# Refining a minibinder against a polymer-forming cytoskeletal protein

A lone phenylalanine lies among the leucine, valine and isoleucine side chains of this binding site, which is built mostly from strands. The target is a polymer-forming cytoskeletal protein from Planctomycetota, and its partner is a 78-residue minibinder. Every structure and binding effect described here comes from computation rather than measurement.

Target sequence: MADASEIITIIGPDTTIIGEMKFDKTARIQGSFEGKITAGGELQIGAGATCKADVSANKVQCDGVIEGDVTAREHLELAAKARIQGDIVAAKLVVSEGASFVGHCKIGPDAFKDNGASGSVESKPQAKPAAQASQPAKK

Starting binder: SKSLKEIVKEMAKSFFNEGEVEPVIEVSIDNDEIFLFERNGKYLMAIIDENGTAEFYGLSEEEFEELKEYLEELKERQ

Predicted complex (target, then binder):
């Protein structure tokens, strides 16, 4: 077993990245990131790190600052110095004493009924507004 | 800097999108503090453990009613 295969990517504390980051396993950010993060695995935000980004991952472990919306499909953990400003969607949320969060949150199984899995969730409600049903014109 | 009880209150405000939210049940069992919240058709449980964390679970109506009954029974047996 190779390794530290849990952490494949590390962005160091003196680094600033602006853009989009996509990965499938585990990445740790210790510097600054701005933009969008999309992961099939785990994102770790180190103490002192700042992410001005929308984050989507299976697991998010935050020790630093996130300004943006966070979607954690399995687990979101906020450590004692974590600060999140934005909206959270998480299946499970764990918060350590000292952490702070400002925004709205959705937690639990219902949190993902509106999540970006579009197309399959709306298969049942095909209803049209009643007001439009009063327009018999065909187009 | 914020205590766990303050965090539970703040998370409840964010979950319900309300300025003030009080639990319908607050009970201490062993070393855990358990909070149940109900507002606007949404249900939340928070558990403060002895290890310095708060866990949050969004509940269905059925889960909330079963858990409420269970916790009330446990509270009486203390």
């Amino acid at each position: 077993m190779a390794d530290a295969s849990e952490i494949i990517t590390i962005i160091g504390p003196d680094t600033t990245i602006i853009g989009e980051m996509k990965f499938d396993k585990t990445a740790r950010i210790q510097g600054s990131f701005e933009g969008k993060i999309t992961a099939g695995g785990e994102l770790q935000i180190g103490a002192g790190a700042t992410c001005k980004a929308d984050v989507s991952a299976n697991k998010v472990q935050c020790d630093g600052v996130i300004e943006g919306d966070v979607t954690a499909r399995e687990h979101l953990e906020l450590a004692a110095k974590a600060r999140i400003q934005g909206d959270i969607v998480a299946a499970k949320l764990v918060v350590s004493e000292g952490a702070s969060f400002v925004g709205h949150c959705k937690i639990g199984p219902d949190a993902f009924k509106d999540n970006g899995a579009s197309g399959s969730v709306e298969s049942k409600p095909q209803a049209k507004p009643a007001a439009q049903a009063s327009q018999p014109a065909k187009k | 800097s914020k205590s766990l009880k303050e965090i539970v209150k703040e998370m409840a405000k964010s979950f319900f999108n309300e300025g003030e939210v009080e639990p319908v049940i607050e009970v201490s069992i062993d070393n855990d503090e358990i909070f149940l919240f109900e507002r606007n058709g949404k249900y939340l449980m928070a558990i403060i453990d002895e290890n310095g964390t708060a866990e949050f679970y969004g509940l269905s109506e059925e889960e909330f009613e079963e858990l409420k009954e269970y916790l009330e029974e446990l509270k009486e047996r203390q």

In the starting model, the binder's fourth strand pairs with the target's backbone at L93, V95 and E97. The binder's first helix lies alongside, covering target residues that include the phenylalanine, F101. Each mutant is made from the working design, the best so far, and compared with it.

## 1. Position 17

The first substitution is N to L at position 17, in a binder loop where the asparagine rests against the target's H104 and hydrogen-bonds to it. According to the prediction, the mutant binds about as well as the starting design, which is kept. The binder shifts, and leucine keeps the packing without the hydrogen bond, suggesting that this bond is dispensable.

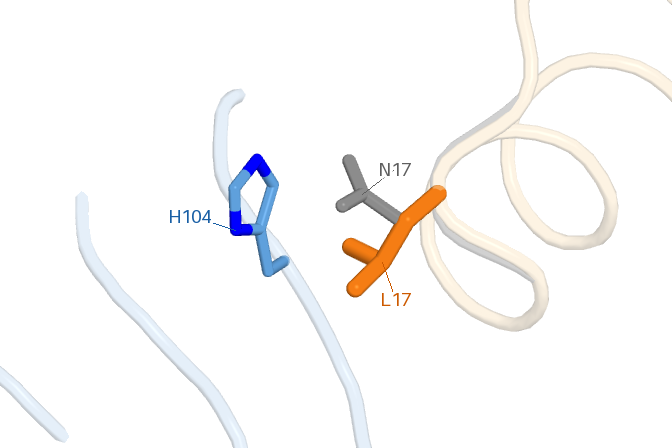
N to L at position 17 beside the target's H104, with the old side chain gray, the new one orange and the target blue. Dashes in these pictures mark polar contacts in a single prediction; the text follows the consensus of the predictions, so the two can differ.

## 2. Position 53

Next comes T to K at position 53, on the pairing strand, where threonine lies against the target's V94. The modelled interaction gains strength, and this mutant becomes the working design. K53 still touches V94 and adds a salt bridge to the target's E77. Lysine probably suits the spot because its hydrocarbon stem can cover the valine while its charged tip reaches the glutamate.

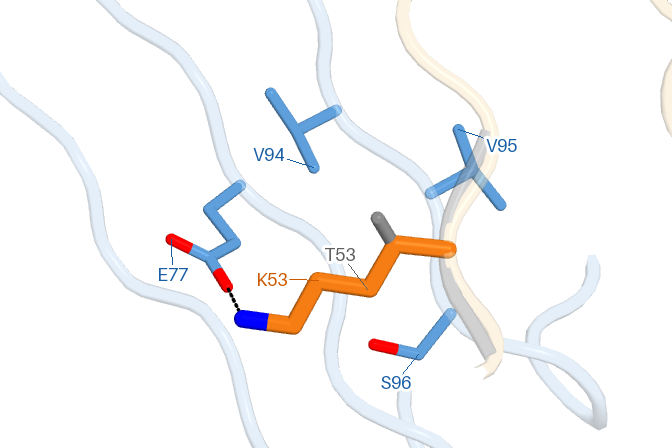
T to K at position 53, with the target's E77, V94, V95 and S96.

## 3. Position 70

Y to F at position 70 removes a hydroxyl from a residue in the binder's second helix that has no lasting contact with the target. Afterward, the predicted affinity is about the same, and Y70 stays. Phenylalanine makes no steady contact either, so the hydroxyl seems to matter little.

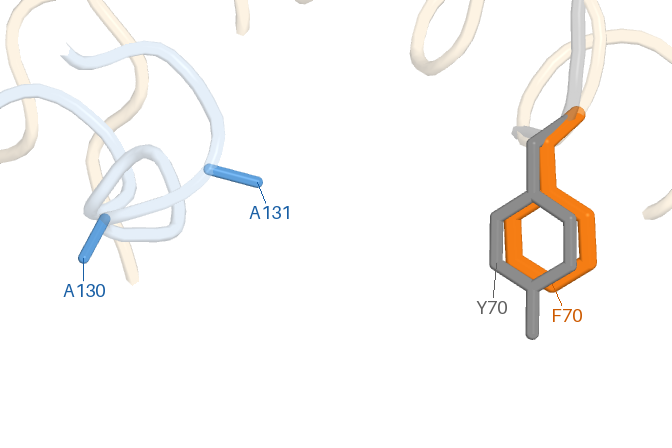
Y to F at position 70, with the target's A130 and A131.

## 4. Position 14

S to A at position 14 alters a first-helix serine that touches the target's F101 and hydrogen-bonds to the backbone of its G103. The prediction has this mutant binding much like the working design, so serine remains. Alanine sits against the target's F101 and H104 and forms a backbone hydrogen bond with C105, which may offset the loss of the hydroxyl.

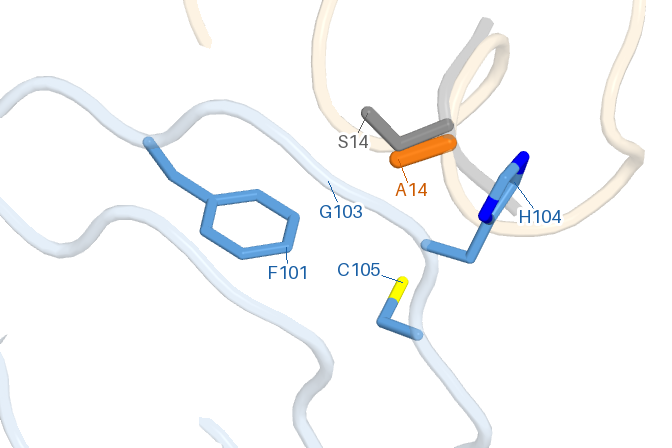
S to A at position 14, with the target's F101, G103, H104 and C105.

## 5. Positions 4, 7 and 56

This mutant combines L to V at position 4, I to V at position 7 and F to Y at position 56. In the first helix, L4 touches the target's E97, and I7 touches its V95 and E97. Binder F56 pairs with the backbone of the target's L93 and covers the L93 and V95 side chains.

The computed interaction loses a great deal of strength, and the mutant is discarded. Y56 keeps the old contacts, but neither valine holds on to the target, and as the binder moves, its M11 leaves the target's C105. Shorter side chains may leave the helix poorly seated, though no single substitution can be blamed.

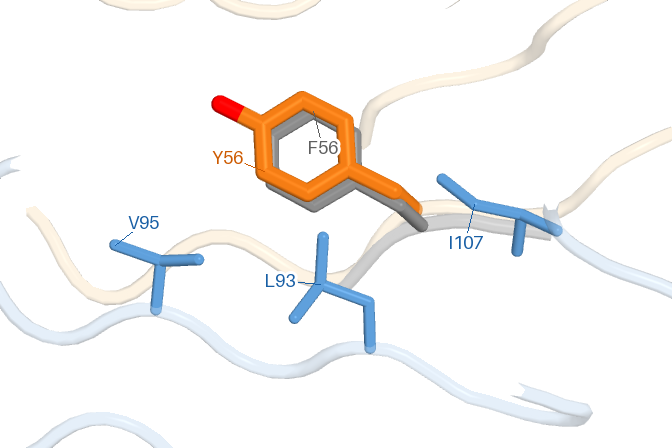
F to Y at position 56, with the target's L93, V95 and I107.

## 6. Position 51

N to K at position 51 puts a charge in the loop before the pairing strand, where asparagine has no steady target contact. The expected affinity is essentially unchanged, and N51 stays. The binder moves, but this lysine finds no partner, so a positive charge near the interface is apparently not enough.

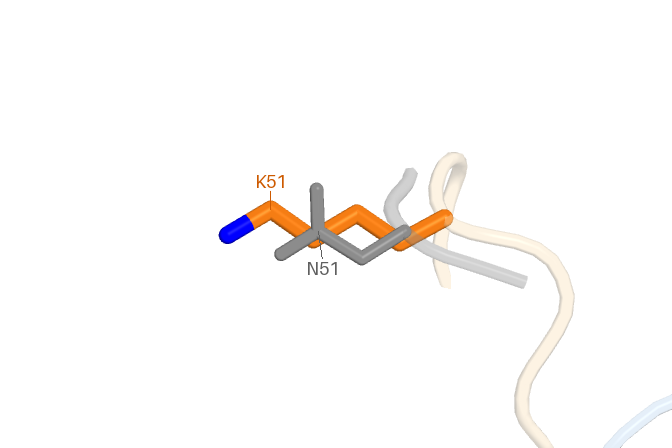
N to K at position 51, with no target residue close enough to draw.

## 7. Position 63

E to N at position 63 removes a second-helix charge that does not engage the target. According to the prediction, the mutant binds no differently to speak of, and it is set aside. Asparagine only grazes the target's P129, probably too lightly to matter.

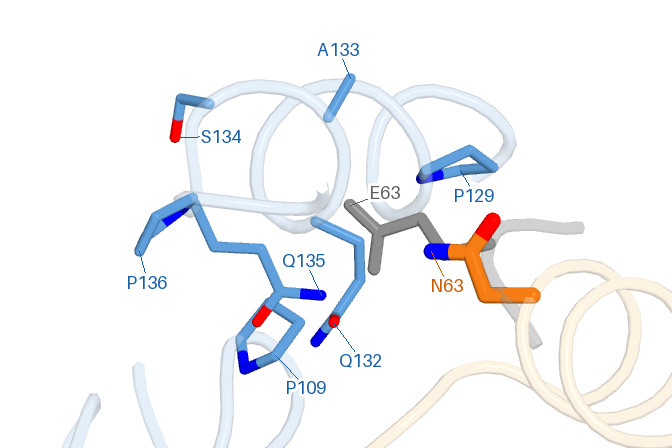
E to N at position 63, with target residues including P109 and P129.

## 8. Position 44

L to V at position 44 shortens a side chain in the binder's third strand that just brushes the target's I107. The modelled interaction weakens sharply, so leucine is retained. Valine loses that touch, the binder repositions, and its M11 comes away from the target's L93. So faint a contact hardly explains the loss; L44 may instead support the binder's own core and the interface residues around it.

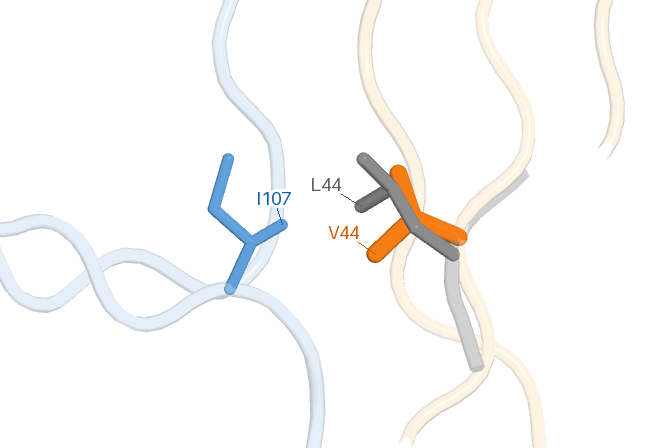
L to V at position 44, with the target's I107.

## 9. Position 59

L to I at position 59 reshapes a residue in the loop after the pairing strand, with no persistent target contact. The predicted affinity stays about level, and L59 is kept. Isoleucine makes no lasting contact either, and its similar size and greasiness presumably make it an easy exchange.

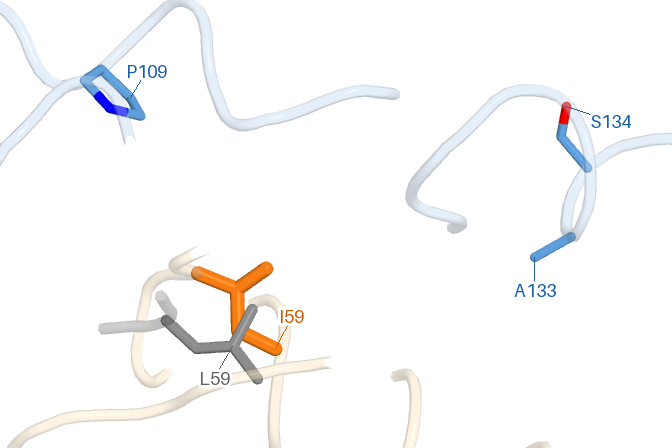
L to I at position 59, with the target's P109, A133 and S134.

## 10. Positions 38, 45 and 49

Here E to V at position 38, in the binder's second strand, joins M to L at position 45 and D to K at position 49, in the third. None of the old residues holds a contact with the target.

The mutant is predicted to bind better than the working design, and all three substitutions are carried forward. The binder settles differently, yet the new residues make no steady target contacts that would explain the gain. Altered internal packing or a less negative charge could contribute, but the individual effects cannot be separated.

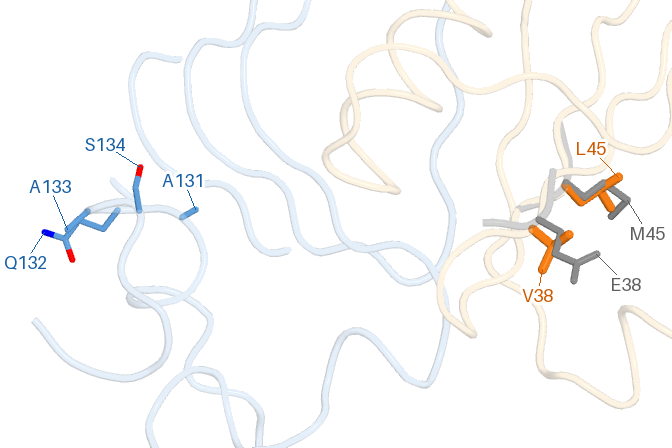
M to L at position 45 and E to V at position 38, with the target's A131 through S134.

## 11. Position 11

M to I at position 11 changes a first-helix residue lying against the target's L93, F101 and C105. The computed interaction grows stronger, making this the new working design. With the binder repositioned, isoleucine keeps L93 and F101 but gives up C105. A stiffer, branched side chain may fit this hydrophobic patch better than flexible methionine, even with less reach.

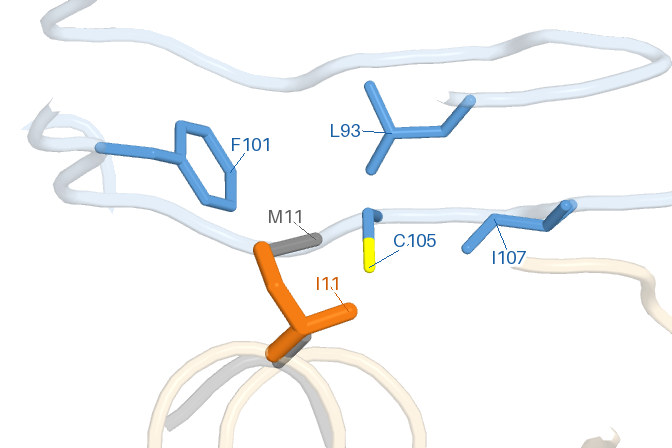
M to I at position 11, with the target's L93, F101, C105 and I107.

## 12. Position 52

G to R at position 52 adds a long side chain where the pairing strand makes a backbone hydrogen bond with the target's E97. The expected affinity is much the same, and glycine stays. The binder shifts, while arginine keeps that bond and adds a salt bridge to E97. The cost of desolvating the charges and ordering the arginine may cancel the attraction.

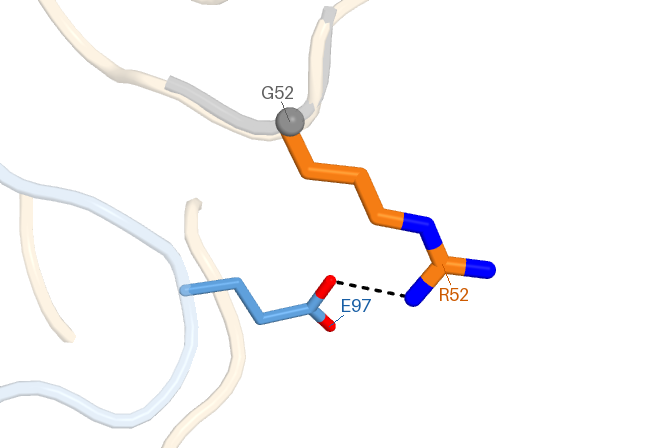
G to R at position 52, with the target's E97.

## 13. Position 58

G to N at position 58 enlarges the other end of the pairing strand, where glycine skims the target's I107, G108 and P109. According to the prediction, this mutant binds far worse, and it is dropped. Asparagine hydrogen-bonds to the backbone of I107, but the binder is displaced and its Y57 loses a hydrogen bond to the target's K92. There is probably too little room here for the added side chain.

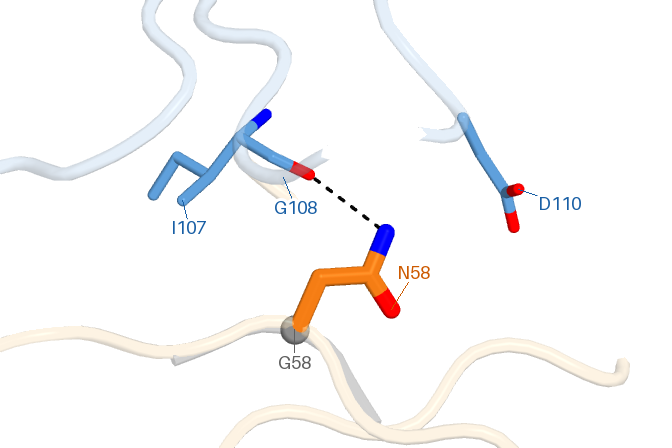
G to N at position 58, with the target's I107, G108 and D110.

## 14. Positions 2, 52 and 56

This mutant carries K to L at position 2, G to S at position 52 and F to Y at position 56. These binder residues make backbone hydrogen bonds with the target's G98, E97 and L93, respectively, and F56 also covers L93 and V95.

The modelled interaction loses strength, so none is adopted. S52 and Y56 preserve their predecessors' contacts, but L2 loses the G98 bond and merely brushes E97. The binder also shifts, taking its I7 off E97. The start of the chain seems to loosen, though the responsible substitution is unclear.

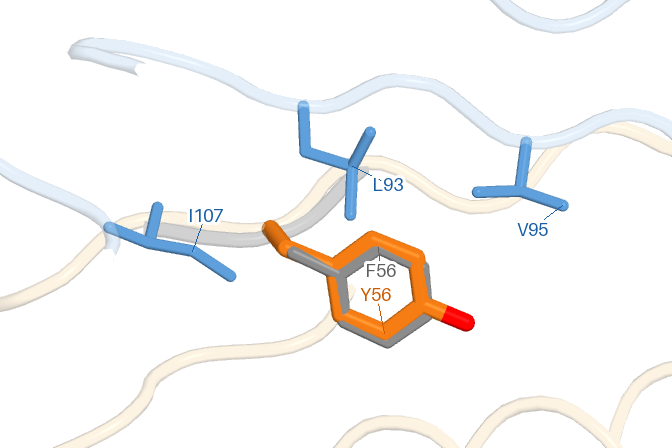
F to Y at position 56, with the target's L93, V95 and I107.

## 15. Position 56

V replaces the ring in the next substitution, F to V at position 56, where phenylalanine pairs with the target's L93 and covers L93 and V95. The predicted affinity is lower, and F56 is kept. Valine maintains the backbone bond but loses the side-chain packing. In the altered arrangement, binder L4 meets the target's S96, while binder E55 leaves V94. Valine is likely too small to fill the ring's space.

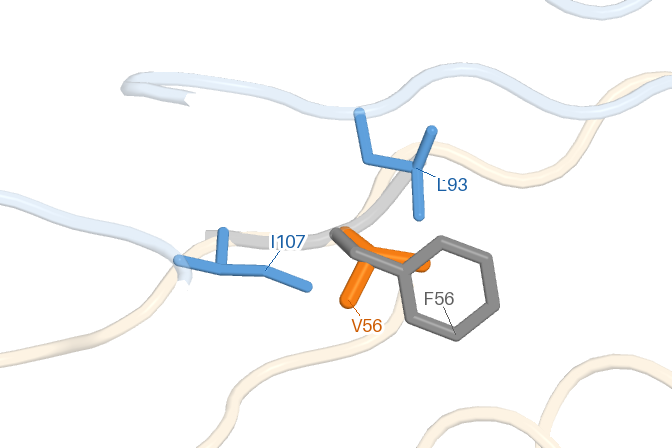
F to V at position 56, with the target's L93 and I107.

## 16. Position 15

F to K at position 15 changes a first-helix ring resting on the target's C105 and I107. The prediction has the mutant binding worse than the working design, which stands. Lysine only grazes those residues, and a slender, charged side chain is probably a poor cover for their nonpolar surface.

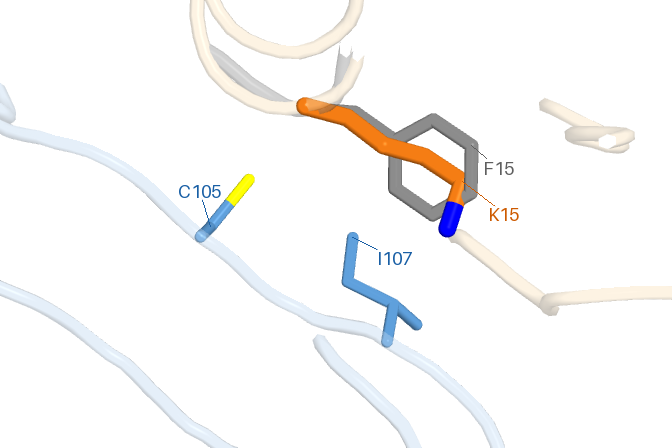
F to K at position 15, with the target's C105 and I107.

## 17. Positions 2, 4 and 14

K to R at position 2 comes with L to K at position 4 and S to I at position 14. In the working design, K2 bonds through its backbone to the target's G98, L4 touches E97, and S14 hydrogen-bonds to the backbone of G103 and C105.

The computed interaction is much weaker, and the mutant is rejected. R2 loses its hold, K4 hardly reaches E97, and I14 trades hydrogen bonds for packing against the target's F101, H104 and C105. As the binder moves, its I11 gains the target's V95, but its N17 leaves H104 and its G52 unpairs from E97. The bulk of I14 may push the helix aside, although the other substitutions could matter as much.

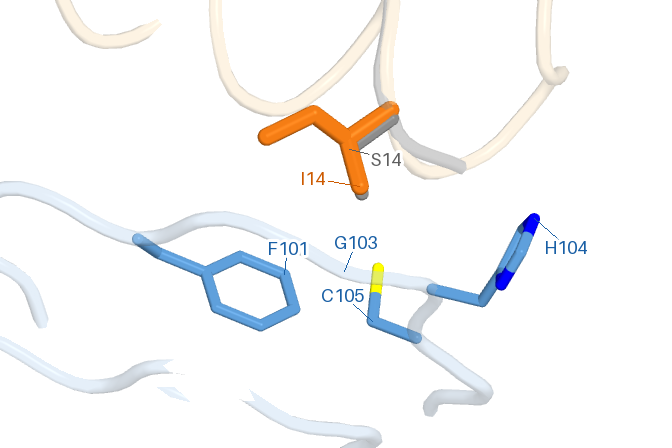
S to I at position 14, with the target's F101, G103, H104 and C105.

## 18. Position 56

F to Y at position 56 now appears alone, adding a hydroxyl to the ring that covers the target's L93 and V95. The expected affinity falls, and phenylalanine stays. Tyrosine keeps the local contacts, including the backbone bond to L93, but binder K2 loses its bond to the target's G98.

The local contacts do not explain the drop, though a hydroxyl may be awkward in such nonpolar surroundings. This substitution could account for the decline in mutant 14, but probably only part of the larger one in mutant 5.

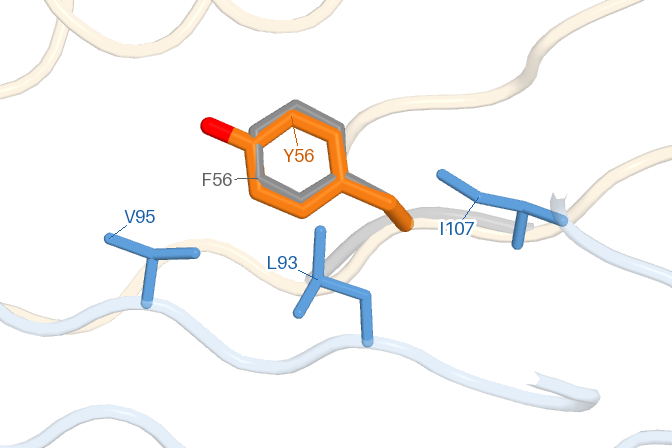
F to Y at position 56, with the target's L93, V95 and I107.

## What the target wants

The best design is mutant 11. It carries T to K at position 53, E to V at 38, M to L at 45, D to K at 49 and M to I at 11. It is predicted to bind far better than the starting design, with a confidently modelled interface.

Final binder: SKSLKEIVKEIAKSFFNEGEVEPVIEVSIDNDEIFLFVRNGKYLLAIIKENGKAEFYGLSEEEFEELKEYLEELKERQ

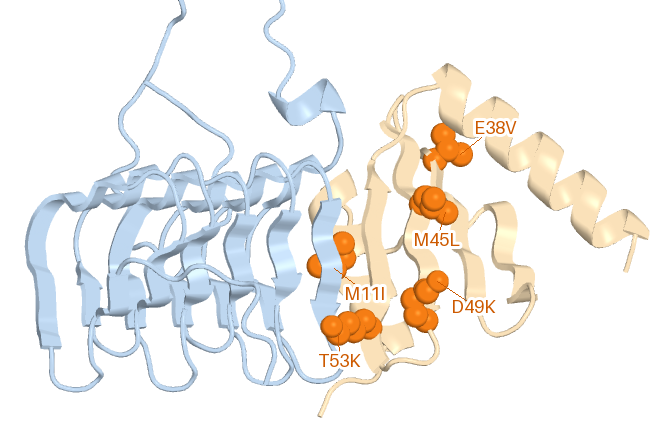
The final complex, with the target pale blue, the binder pale orange and the side chains that differ from the start as orange spheres.

The predictions favor a binder strand that pairs through positions 52, 54 and 56 with the target's E97, V95 and L93. Along it, they favor lysine at 53 to reach the target's E77, phenylalanine at 56 rather than valine or tyrosine, and glycine at 58. Behind the interface, leucine at 44 fares much better than valine.

On the binder's first helix, they favor isoleucine at 11 against the target's L93 and F101, and phenylalanine at 15 against C105 and I107. Serine and alanine both serve at 14. Keeping binder L4 and I7 looks prudent, although they were changed only in combinations.

The predictions argue against shrinking these hydrophobic side chains, putting polar groups on the nonpolar patch, or crowding position 58. A new salt bridge or hydrogen bond is no guarantee of a gain, and seems most useful when it leaves the strand pairing and surrounding packing intact.